# Fitting a minibinder to a pentapeptide repeat protein

The target, a pentapeptide repeat protein from Deinococcus: MNAINASHALDLLRSGQPLQYMHVDTLDLHRLASDDQTGIHVSIIARDSRIDTLDSSSLVFHRPVIFERCHLGTAFCWATYFLAGAEFIECTFDGPVTFECGGHNEPPAAFVLNACTFTHFVNFFDCWYPGPVLIRSCHFDAGSNLLGNIDQPFVTSFEIPPVIGGNTGILSIDGG

The starting minibinder, 65 residues long: MDREEQVRYHLRAAYRHSRASDDEAIRKMARDLAERIIRYAEFFGWEGEEVDETLALARKILANS

Predicted structure:
Amino acid sequence: MNAINASHALDLLRSGQPLQYMHVDTLDLHRLASDDQTGIHVSIIARDSRIDTLDSSSLVFHRPVIFERCHLGTAFCWATYFLAGAEFIECTFDGPVTFECGGHNEPPAAFVLNACTFTHFVNFFDCWYPGPVLIRSCHFDAGSNLLGNIDQPFVTSFEIPPVIGGNTGILSIDGG
Amino acid sequence: MDREEQVRYHLRAAYRHSRASDDEAIRKMARDLAERIIRYAEFFGWEGEEVDETLALARKILANS
């Protein structure tokens, strides 16, 4: 696995190349936005890599976001709009994870968690998913509020019934 | 950072970005955050000078949308 600095990682992503076999300390995706444009128009693709801290807070992704077989420490995807969808496949998250206030995937673009392990609580407070959501074969070792907060004004809402199956851990925790 | 501080911080950032961008999705995000802070302040009973300032910004964003 190749240790690279964030600037090099961002240069790869900016040029349309995936991160592969890389170890990045902090991947601050705001640096892909130029001069106060928070819309990101490149695909974010990482495979077989480690990212100690991912920060995509308050960004709008117009292209797909894909993480496969990655280790992530902290994933701070607060108010992250995945307009073209996002996929986290066979990933391990060893720190806090938030997707709260996010989603906004435009049909048919999907938000996918498949075969992931989360060692900490996974926060979906006040999300909106107009497109498909697939949560399959994941381990939520500290649970999630994905299906919690029923009857609260900040319950995550789905326009298309989500496909949820093969998971472990409680998904109906309130709060977050 | 607790939710009140987090929403306050990101609302101000989203407002600045929405003024600089022609991307409608960015302007929508600013409106969404403005609507959130109003709902959260009401539901959680947030009070204080900083909350009042943030609510004023939120209402300005929605009025100008």
């Amino acid at each position: 696995m190749n240790a690279i600095n964030a600037s090099h990682a961002l240069d790869l992503l900016r040029s349309g190349q995936p991160l592969q076999y890389m170890h990045v300390d902090t991947l601050d995706l705001h640096r892909l936005a130029s001069d106060d444009q928070t819309g990101i128009h490149v695909s974010i693709i990482a495979r077989d890599s480690r990212i100690d801290t991912l920060d995509s807070s308050s960004l709008v992704f117009h292209r797909p976001v894909i993480f496969e077989r990655c280790h992530l420490g902290t994933a701070f995807c607060w108010a992250t709009y995945f307009l073209a969808g996002a996929e986290f496949i066979e990933c391990t998250f060893d720190g806090p994870v938030t997707f709260e206030c996010g989603g906004h995937n435009e049909p048919p673009a999907a938000f996918v968690l498949n075969a992931c392990t989360f060692t900490h609580f996974v926060n979906f407070f006040d999300c909106w998913y107009p497109g498909p959501v697939l949560i399959r074969s994941c381990h939520f070792d500290a649970g999630s509020n994905l299906l919690g907060n029923i009857d609260q004004p900040f319950v995550t809402s789905f326009e298309i019934p989500p496909v949820i199956g093969g998971n472990t851990g409680i998904l109906s925790i309130d709060g977050g | 950072m607790d939710r009140e501080e987090q929403v306050r911080y990101h609302l101000r950032a989203a407002y600045r970005h929405s003024r600089a961008s022609d991307d409608e999705a960015i302007r929508k995000m600013a409106r969404d955050l403005a609507e959130r802070i109003i709902r959260y302040a009401e539901f959680f009973g947030w009070e204080g000078e900083e909350v009042d300032e943030t609510l004023a910004l939120a209402r300005k964003i929605l009025a100008n949308s």

Two binder helices lie across a site made mostly of loops. There the target offers aromatic surfaces at Trp78, Tyr81, Phe125 and Phe154, and negative charges at Asp36, Glu100 and Asp126. Nothing here is measured: all structures and effects on binding are computed.

Each variant is built from and compared with the best design so far, called the parent.

## Around target Asp126 and Thr38

What do p.Arg36Lys and p.Tyr40Phe do together? Binder Arg36 forms a salt bridge with target Asp126 and hydrogen-bonds to the Cys101 and Asp126 backbones. Binder Tyr40 rests on target Phe125 and hydrogen-bonds to Asp126.

Prediction: The variant ranks far lower. Lysine keeps the salt bridge but loses the Cys101 hydrogen bond, while phenylalanine gains target Phe154 but has no hydroxyl for Asp126. Either lost bond could matter.

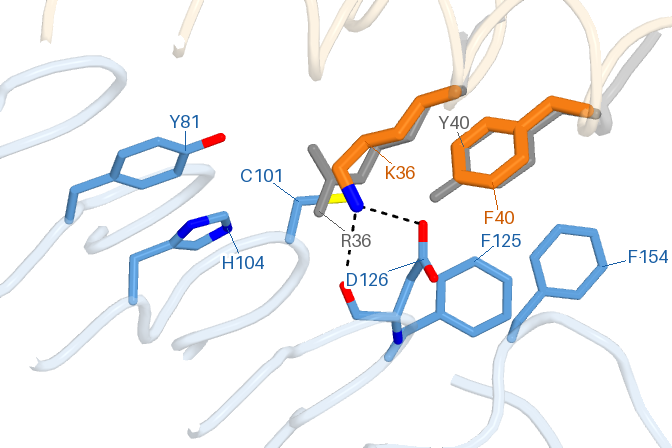
The changes p.Arg36Lys and p.Tyr40Phe near target Cys101 and Asp126, with old side chains gray, new ones orange and target residues blue. These views use one predicted model apiece and draw its polar contacts as dashes; the text follows the consensus of the predictions, so the two can differ.

How do p.His10Val, p.Ile26Tyr and p.Phe43Met fare? Binder His10 touches target Ser58 and Trp78, the isoleucine meets Thr38, and the phenylalanine covers Pro153 and Phe154.

Prediction: Predicted binding is much weaker. The binder cannot be placed reliably, so contacts offer no explanation.

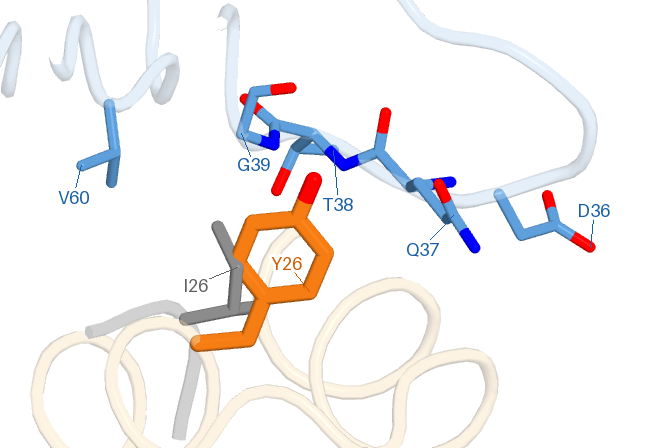
The change p.Ile26Tyr, overlaid on the parent's pose, near target Thr38 and Val60.

What about p.His17Tyr, p.Asp32Leu and p.Tyr40Arg? Binder His17 leans on target Asp36 and Thr38, while binder Asp32 and Tyr40 hydrogen-bond to target Tyr81 and Asp126, respectively.

Prediction: The set is predicted to be strongly deleterious, and its pose is uncertain. Leucine cannot reproduce the bond to Tyr81, which is one possible cost.

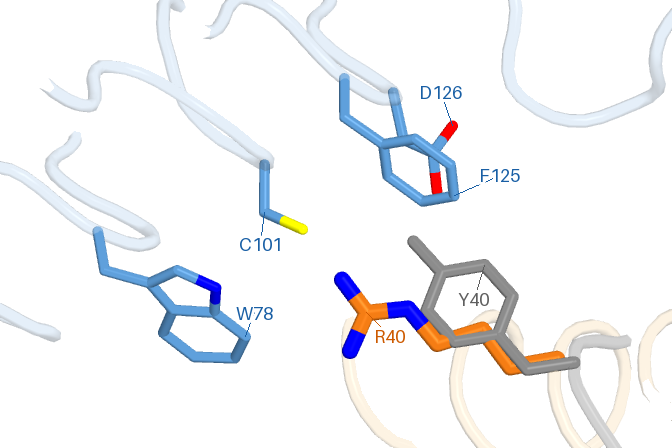
The change p.Tyr40Arg, overlaid on the parent's pose, near target Phe125 and Asp126.

What follows from p.Ile26Leu and p.Arg39Asn? Binder Ile26 touches target Thr38, and binder Arg39 pairs with target Asp126 and hydrogen-bonds to the Pro153 backbone.

Prediction: This variant ranks lower. Leucine adds contacts with target Gly39 and Val60, while asparagine merely rests against Phe154. Losing the arginine's salt bridge and hydrogen bond may outweigh the extra packing.

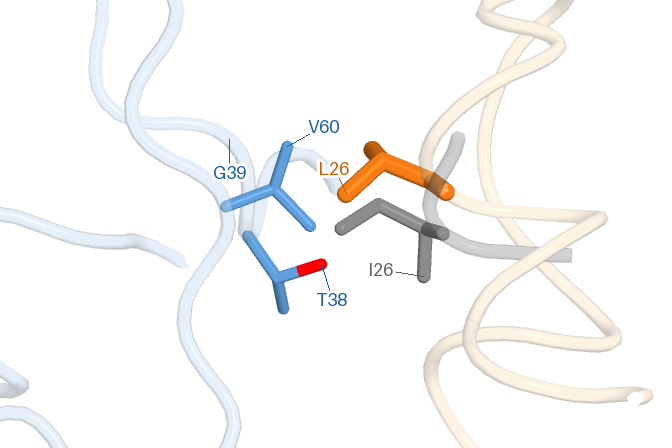
The change p.Ile26Leu beside target Thr38, Gly39 and Val60.

Where do p.Ile26Gln, p.Phe43Tyr and p.Phe44Met lead? Binder Ile26 meets target Thr38, while binder Phe43 and Phe44 together cover target Pro153, Phe154 and Phe125.

Prediction: They are predicted to destabilize the complex greatly. Glutamine hydrogen-bonds to the target backbone at Asp36 and Thr38, and tyrosine keeps the old ring's partners, but methionine loses Phe125. That aromatic contact may be worth more than the new bonds, though no change is isolated.

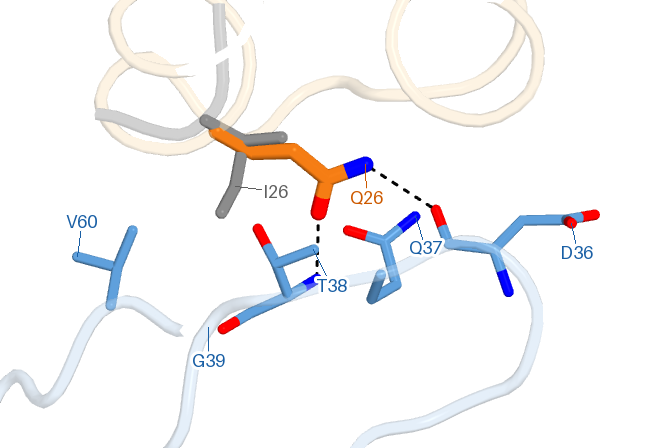
The change p.Ile26Gln beside target Asp36, Gln37 and Thr38.

What happens with p.Val7Ile, p.Arg36Lys and p.Phe43Glu? The valine touches target Trp78, the arginine holds Cys101 and Asp126, and the phenylalanine covers Pro153 and Phe154.

Prediction: The design ranks far lower. The binder adopts a different pose, with isoleucine and lysine against target Phe154, lysine still paired with Asp126, and glutamate lacking a steady partner. A charge facing the nonpolar patch may encourage this shift.

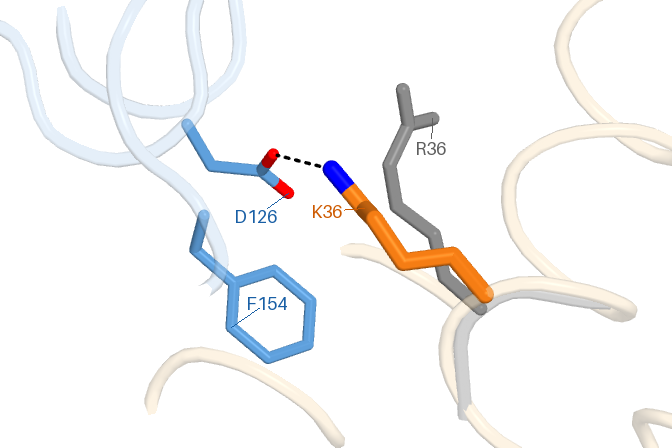
The change p.Arg36Lys near target Asp126 and Phe154, with the old binder overlaid on the new pose.

## Target Tyr81 and the rim of the site

How does the complex respond to p.Ala25Val, p.Asp32Ala and p.Leu33Thr? Binder Ala25 grazes target Val60, His62 and Leu83. Binder Asp32 hydrogen-bonds to target Tyr81, and the leucine lies against Trp78.

Prediction: Predicted binding is far weaker, with no dependable pose. Removing a hydrogen-bond acceptor and putting a smaller, polar residue beside the tryptophan could both contribute.

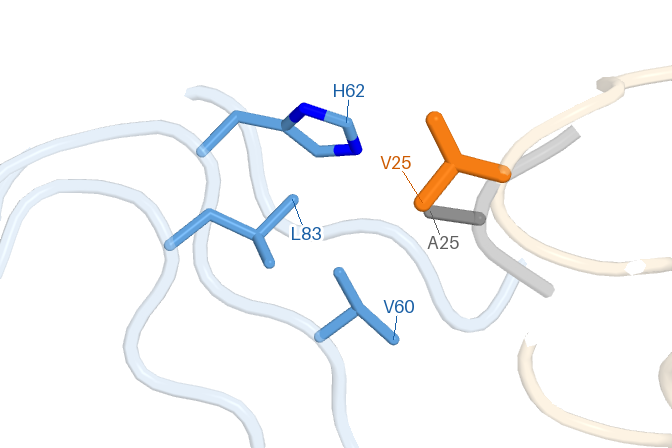
The change p.Ala25Val, overlaid on the parent's pose, near target Val60, His62 and Leu83.

What comes of p.Asp23Tyr and p.Arg39His? Asp23, in the binder's loop, hydrogen-bonds to target His62, and binder Arg39 pairs with target Asp126.

Prediction: The pair ranks much lower, and its placement is unresolved. Histidine is shorter than arginine and usually uncharged, so it may be a poor partner for Asp126.

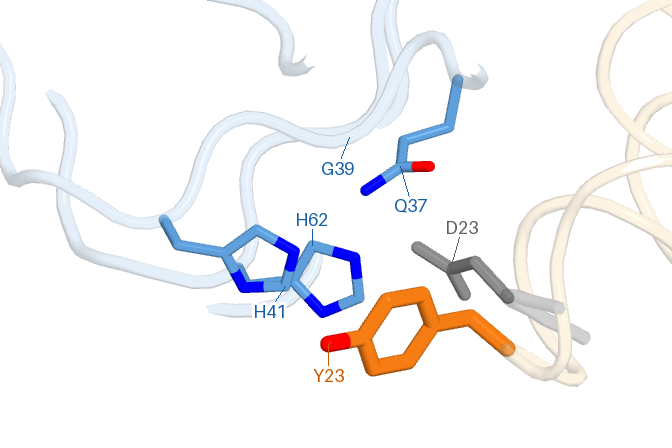
The change p.Asp23Tyr near target His41 and His62.

What do p.Arg3Leu and p.Gln6Tyr do in the first helix? Binder Arg3 forms a salt bridge with target Glu100 and contacts Phe125 and Gly176. Binder Gln6 hydrogen-bonds to target Trp78.

Prediction: They are predicted to be highly deleterious. No trustworthy pose emerges, but leucine cannot form the salt bridge, which may be part of the cost.

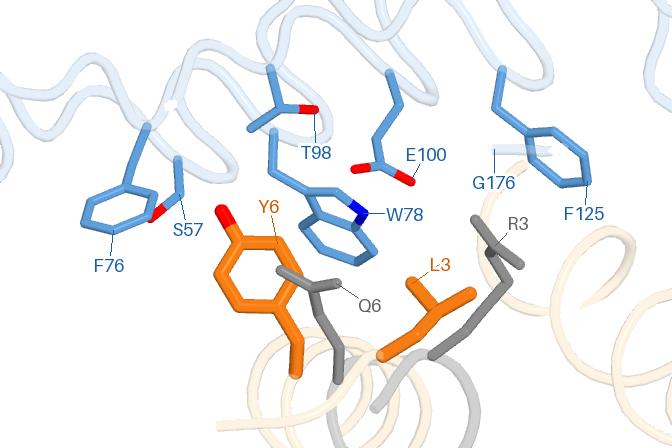
The changes p.Arg3Leu and p.Gln6Tyr near target Trp78, Glu100 and Phe125.

And the neighboring changes p.Ala25Tyr and p.Ile26Tyr? The alanine brushes target Val60, His62 and Leu83, while the isoleucine sits against Thr38.

Prediction: This design ranks far lower and has no well-defined pose. Two large rings might crowd the target's loops.

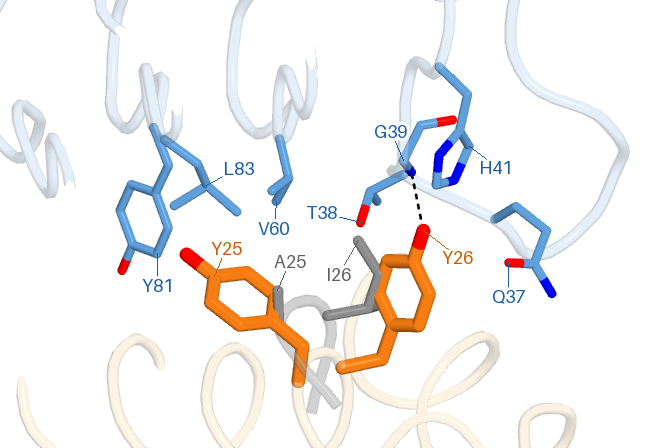
The changes p.Ala25Tyr and p.Ile26Tyr near target Thr38, Val60 and Leu83.

## Target Asp126 and the middle of the site

What is the effect of p.His17Ala with p.Arg36Lys? Binder His17 lies against target Asp36 and Thr38, while binder Arg36 holds target Cys101 and Asp126.

Prediction: The variant ranks higher and becomes the parent. Alanine only skims the histidine's partners, and lysine keeps the Asp126 salt bridge and backbone bond. These contacts do not explain the gain. Lysine is evidently tolerated here, which suggests that p.Tyr40Phe is the costly change in the first variant.

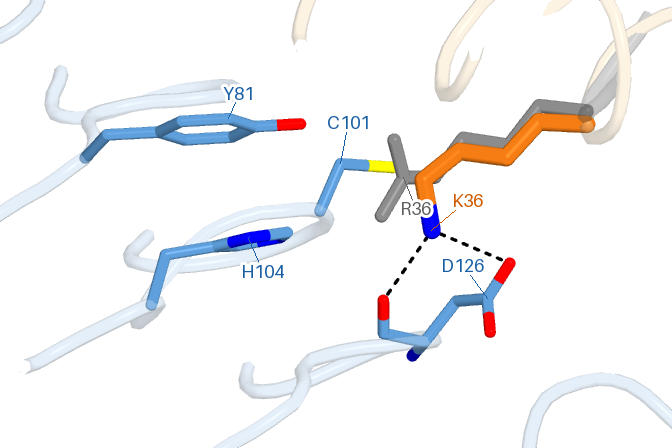
The change p.Arg36Lys beside target Cys101 and Asp126.

How does this parent take p.Met29Arg, p.Lys36Glu and p.Arg39Tyr? Binder Met29 nestles against target Ser58, Val60 and Tyr81, and binder Lys36 and Arg39 both pair with target Asp126.

Prediction: The changes are predicted to destabilize the complex severely, leaving its geometry uncertain. Plausibly, Asp126 loses both positive partners and repels the glutamate, while the new arginine suits a largely nonpolar spot poorly.

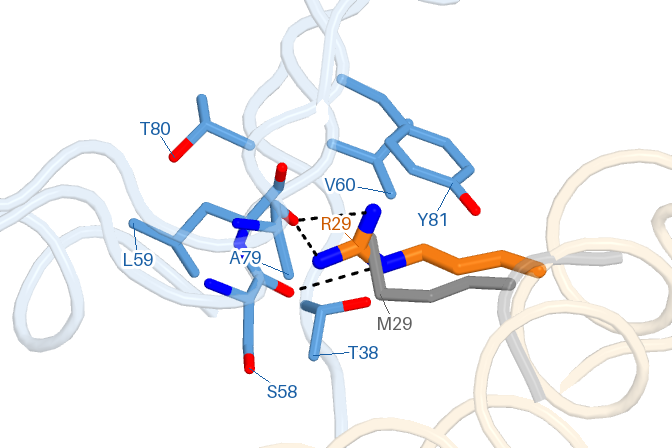
The change p.Met29Arg near target Ser58, Val60 and Tyr81.

What about p.Asp32Tyr with p.Phe43Glu? The aspartate hydrogen-bonds to target Tyr81, and the phenylalanine covers Pro153 and Phe154.

Prediction: Predicted binding is much weaker. Without a reliable pose, bulk beside Tyr81 and charge beside Phe154 both remain possible causes.

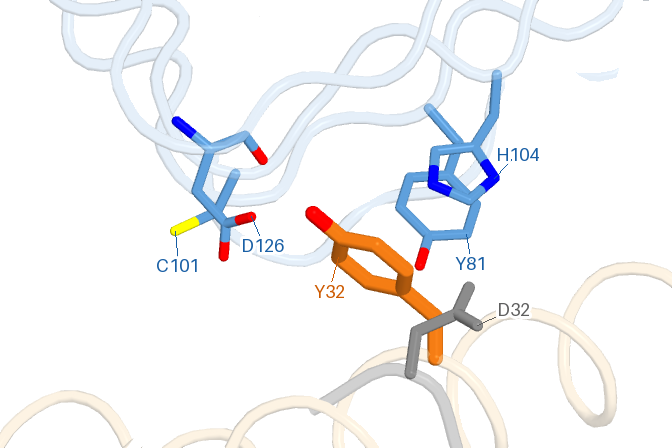
The change p.Asp32Tyr near target Tyr81 and His104.

## Around target Trp78

What do p.Val7Phe, p.His10Tyr and p.Met29Leu bring? Binder Val7 and His10 touch target Trp78, and the histidine also meets Ser57 and hydrogen-bonds to Ser58. Binder Met29 contacts target Ser58, Val60 and Tyr81.

Prediction: The set is predicted to be beneficial, and all three changes carry forward. Phenylalanine spans target Trp78 and Cys101, tyrosine moves the hydrogen bond to Ser57, and leucine keeps Val60 and Tyr81. Elsewhere, binder Ile26 gains target Asp36, and binder Gln6 loses target Phe76. Larger rings may fill the space around Trp78 better, but the credit belongs to the set.

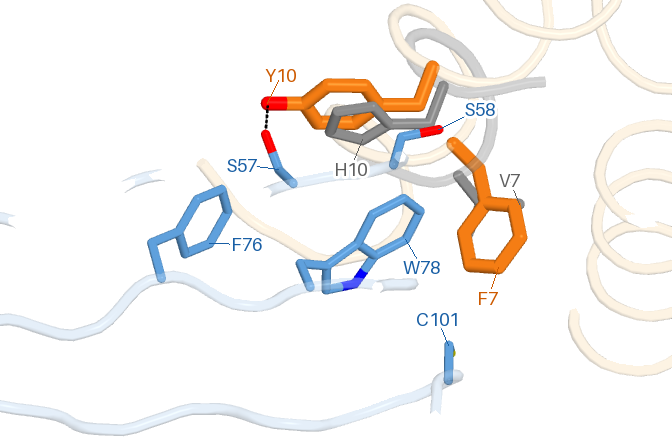
The changes p.Val7Phe and p.His10Tyr near target Ser57, Trp78 and Cys101.

How do p.Tyr10His, p.Ile26Pro and p.Asp32Ala compare? Binder Tyr10 and Asp32 hydrogen-bond to target Ser57 and Tyr81, respectively, and binder Ile26 touches target Asp36 and Thr38.

Prediction: The variant ranks far lower. Histidine bonds to target Ser58 again, but proline and alanine scarcely reach Thr38 and Tyr81. Binder Ser21 loses its hydrogen bond to target Asp36, although binder Asp23 escapes that residue's like charge. Thinner contact is a likely cost, and proline may also disturb the second helix.

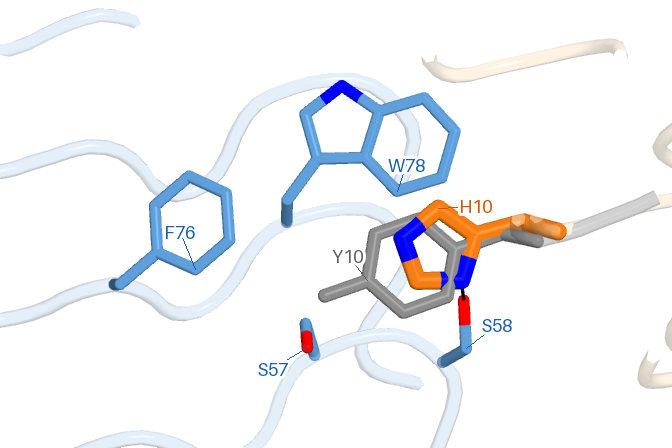
The change p.Tyr10His beside target Ser57, Ser58 and Trp78.

## The whole interface

The best design carries p.Val7Phe, p.His10Tyr, p.His17Ala, p.Met29Leu and p.Arg36Lys. It ranks far higher than the start, and its interface is predicted with confidence.

Its sequence: MDREEQFRYYLRAAYRASRASDDEAIRKLARDLAEKIIRYAEFFGWEGEEVDETLALARKILANS

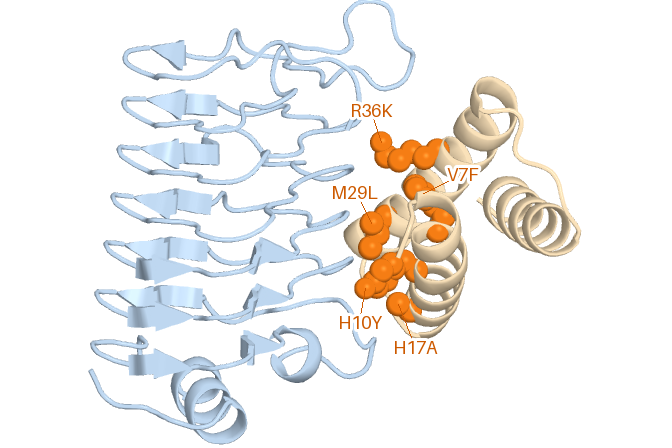
The final complex, with the target pale blue, the binder pale orange and side chains that differ from the start as orange spheres.

The predictions favor a binder that covers the target's exposed rings. Aromatic side chains at binder positions 7 and 10 lie against target Trp78, those at 43 and 44 cover Pro153, Phe154 and Phe125, and an aliphatic residue at 29 meets Val60 and Tyr81.

They also favor specific polar partners. Target Asp126 takes positive charges from binder positions 36 and 39 and a tyrosine hydroxyl from 40. Binder Arg3 answers target Glu100, and binder Asp32 hydrogen-bonds to target Tyr81. Position 17 can be small.

Because every variant combines changes, what to avoid is an inference. The predictions disfavor designs that strip away those polar partners, put glutamate at binder position 36 or 43, or replace binder Ile26 with tyrosine or proline. New contacts at the rim do not appear to make up for losses around target Asp126 and Phe125.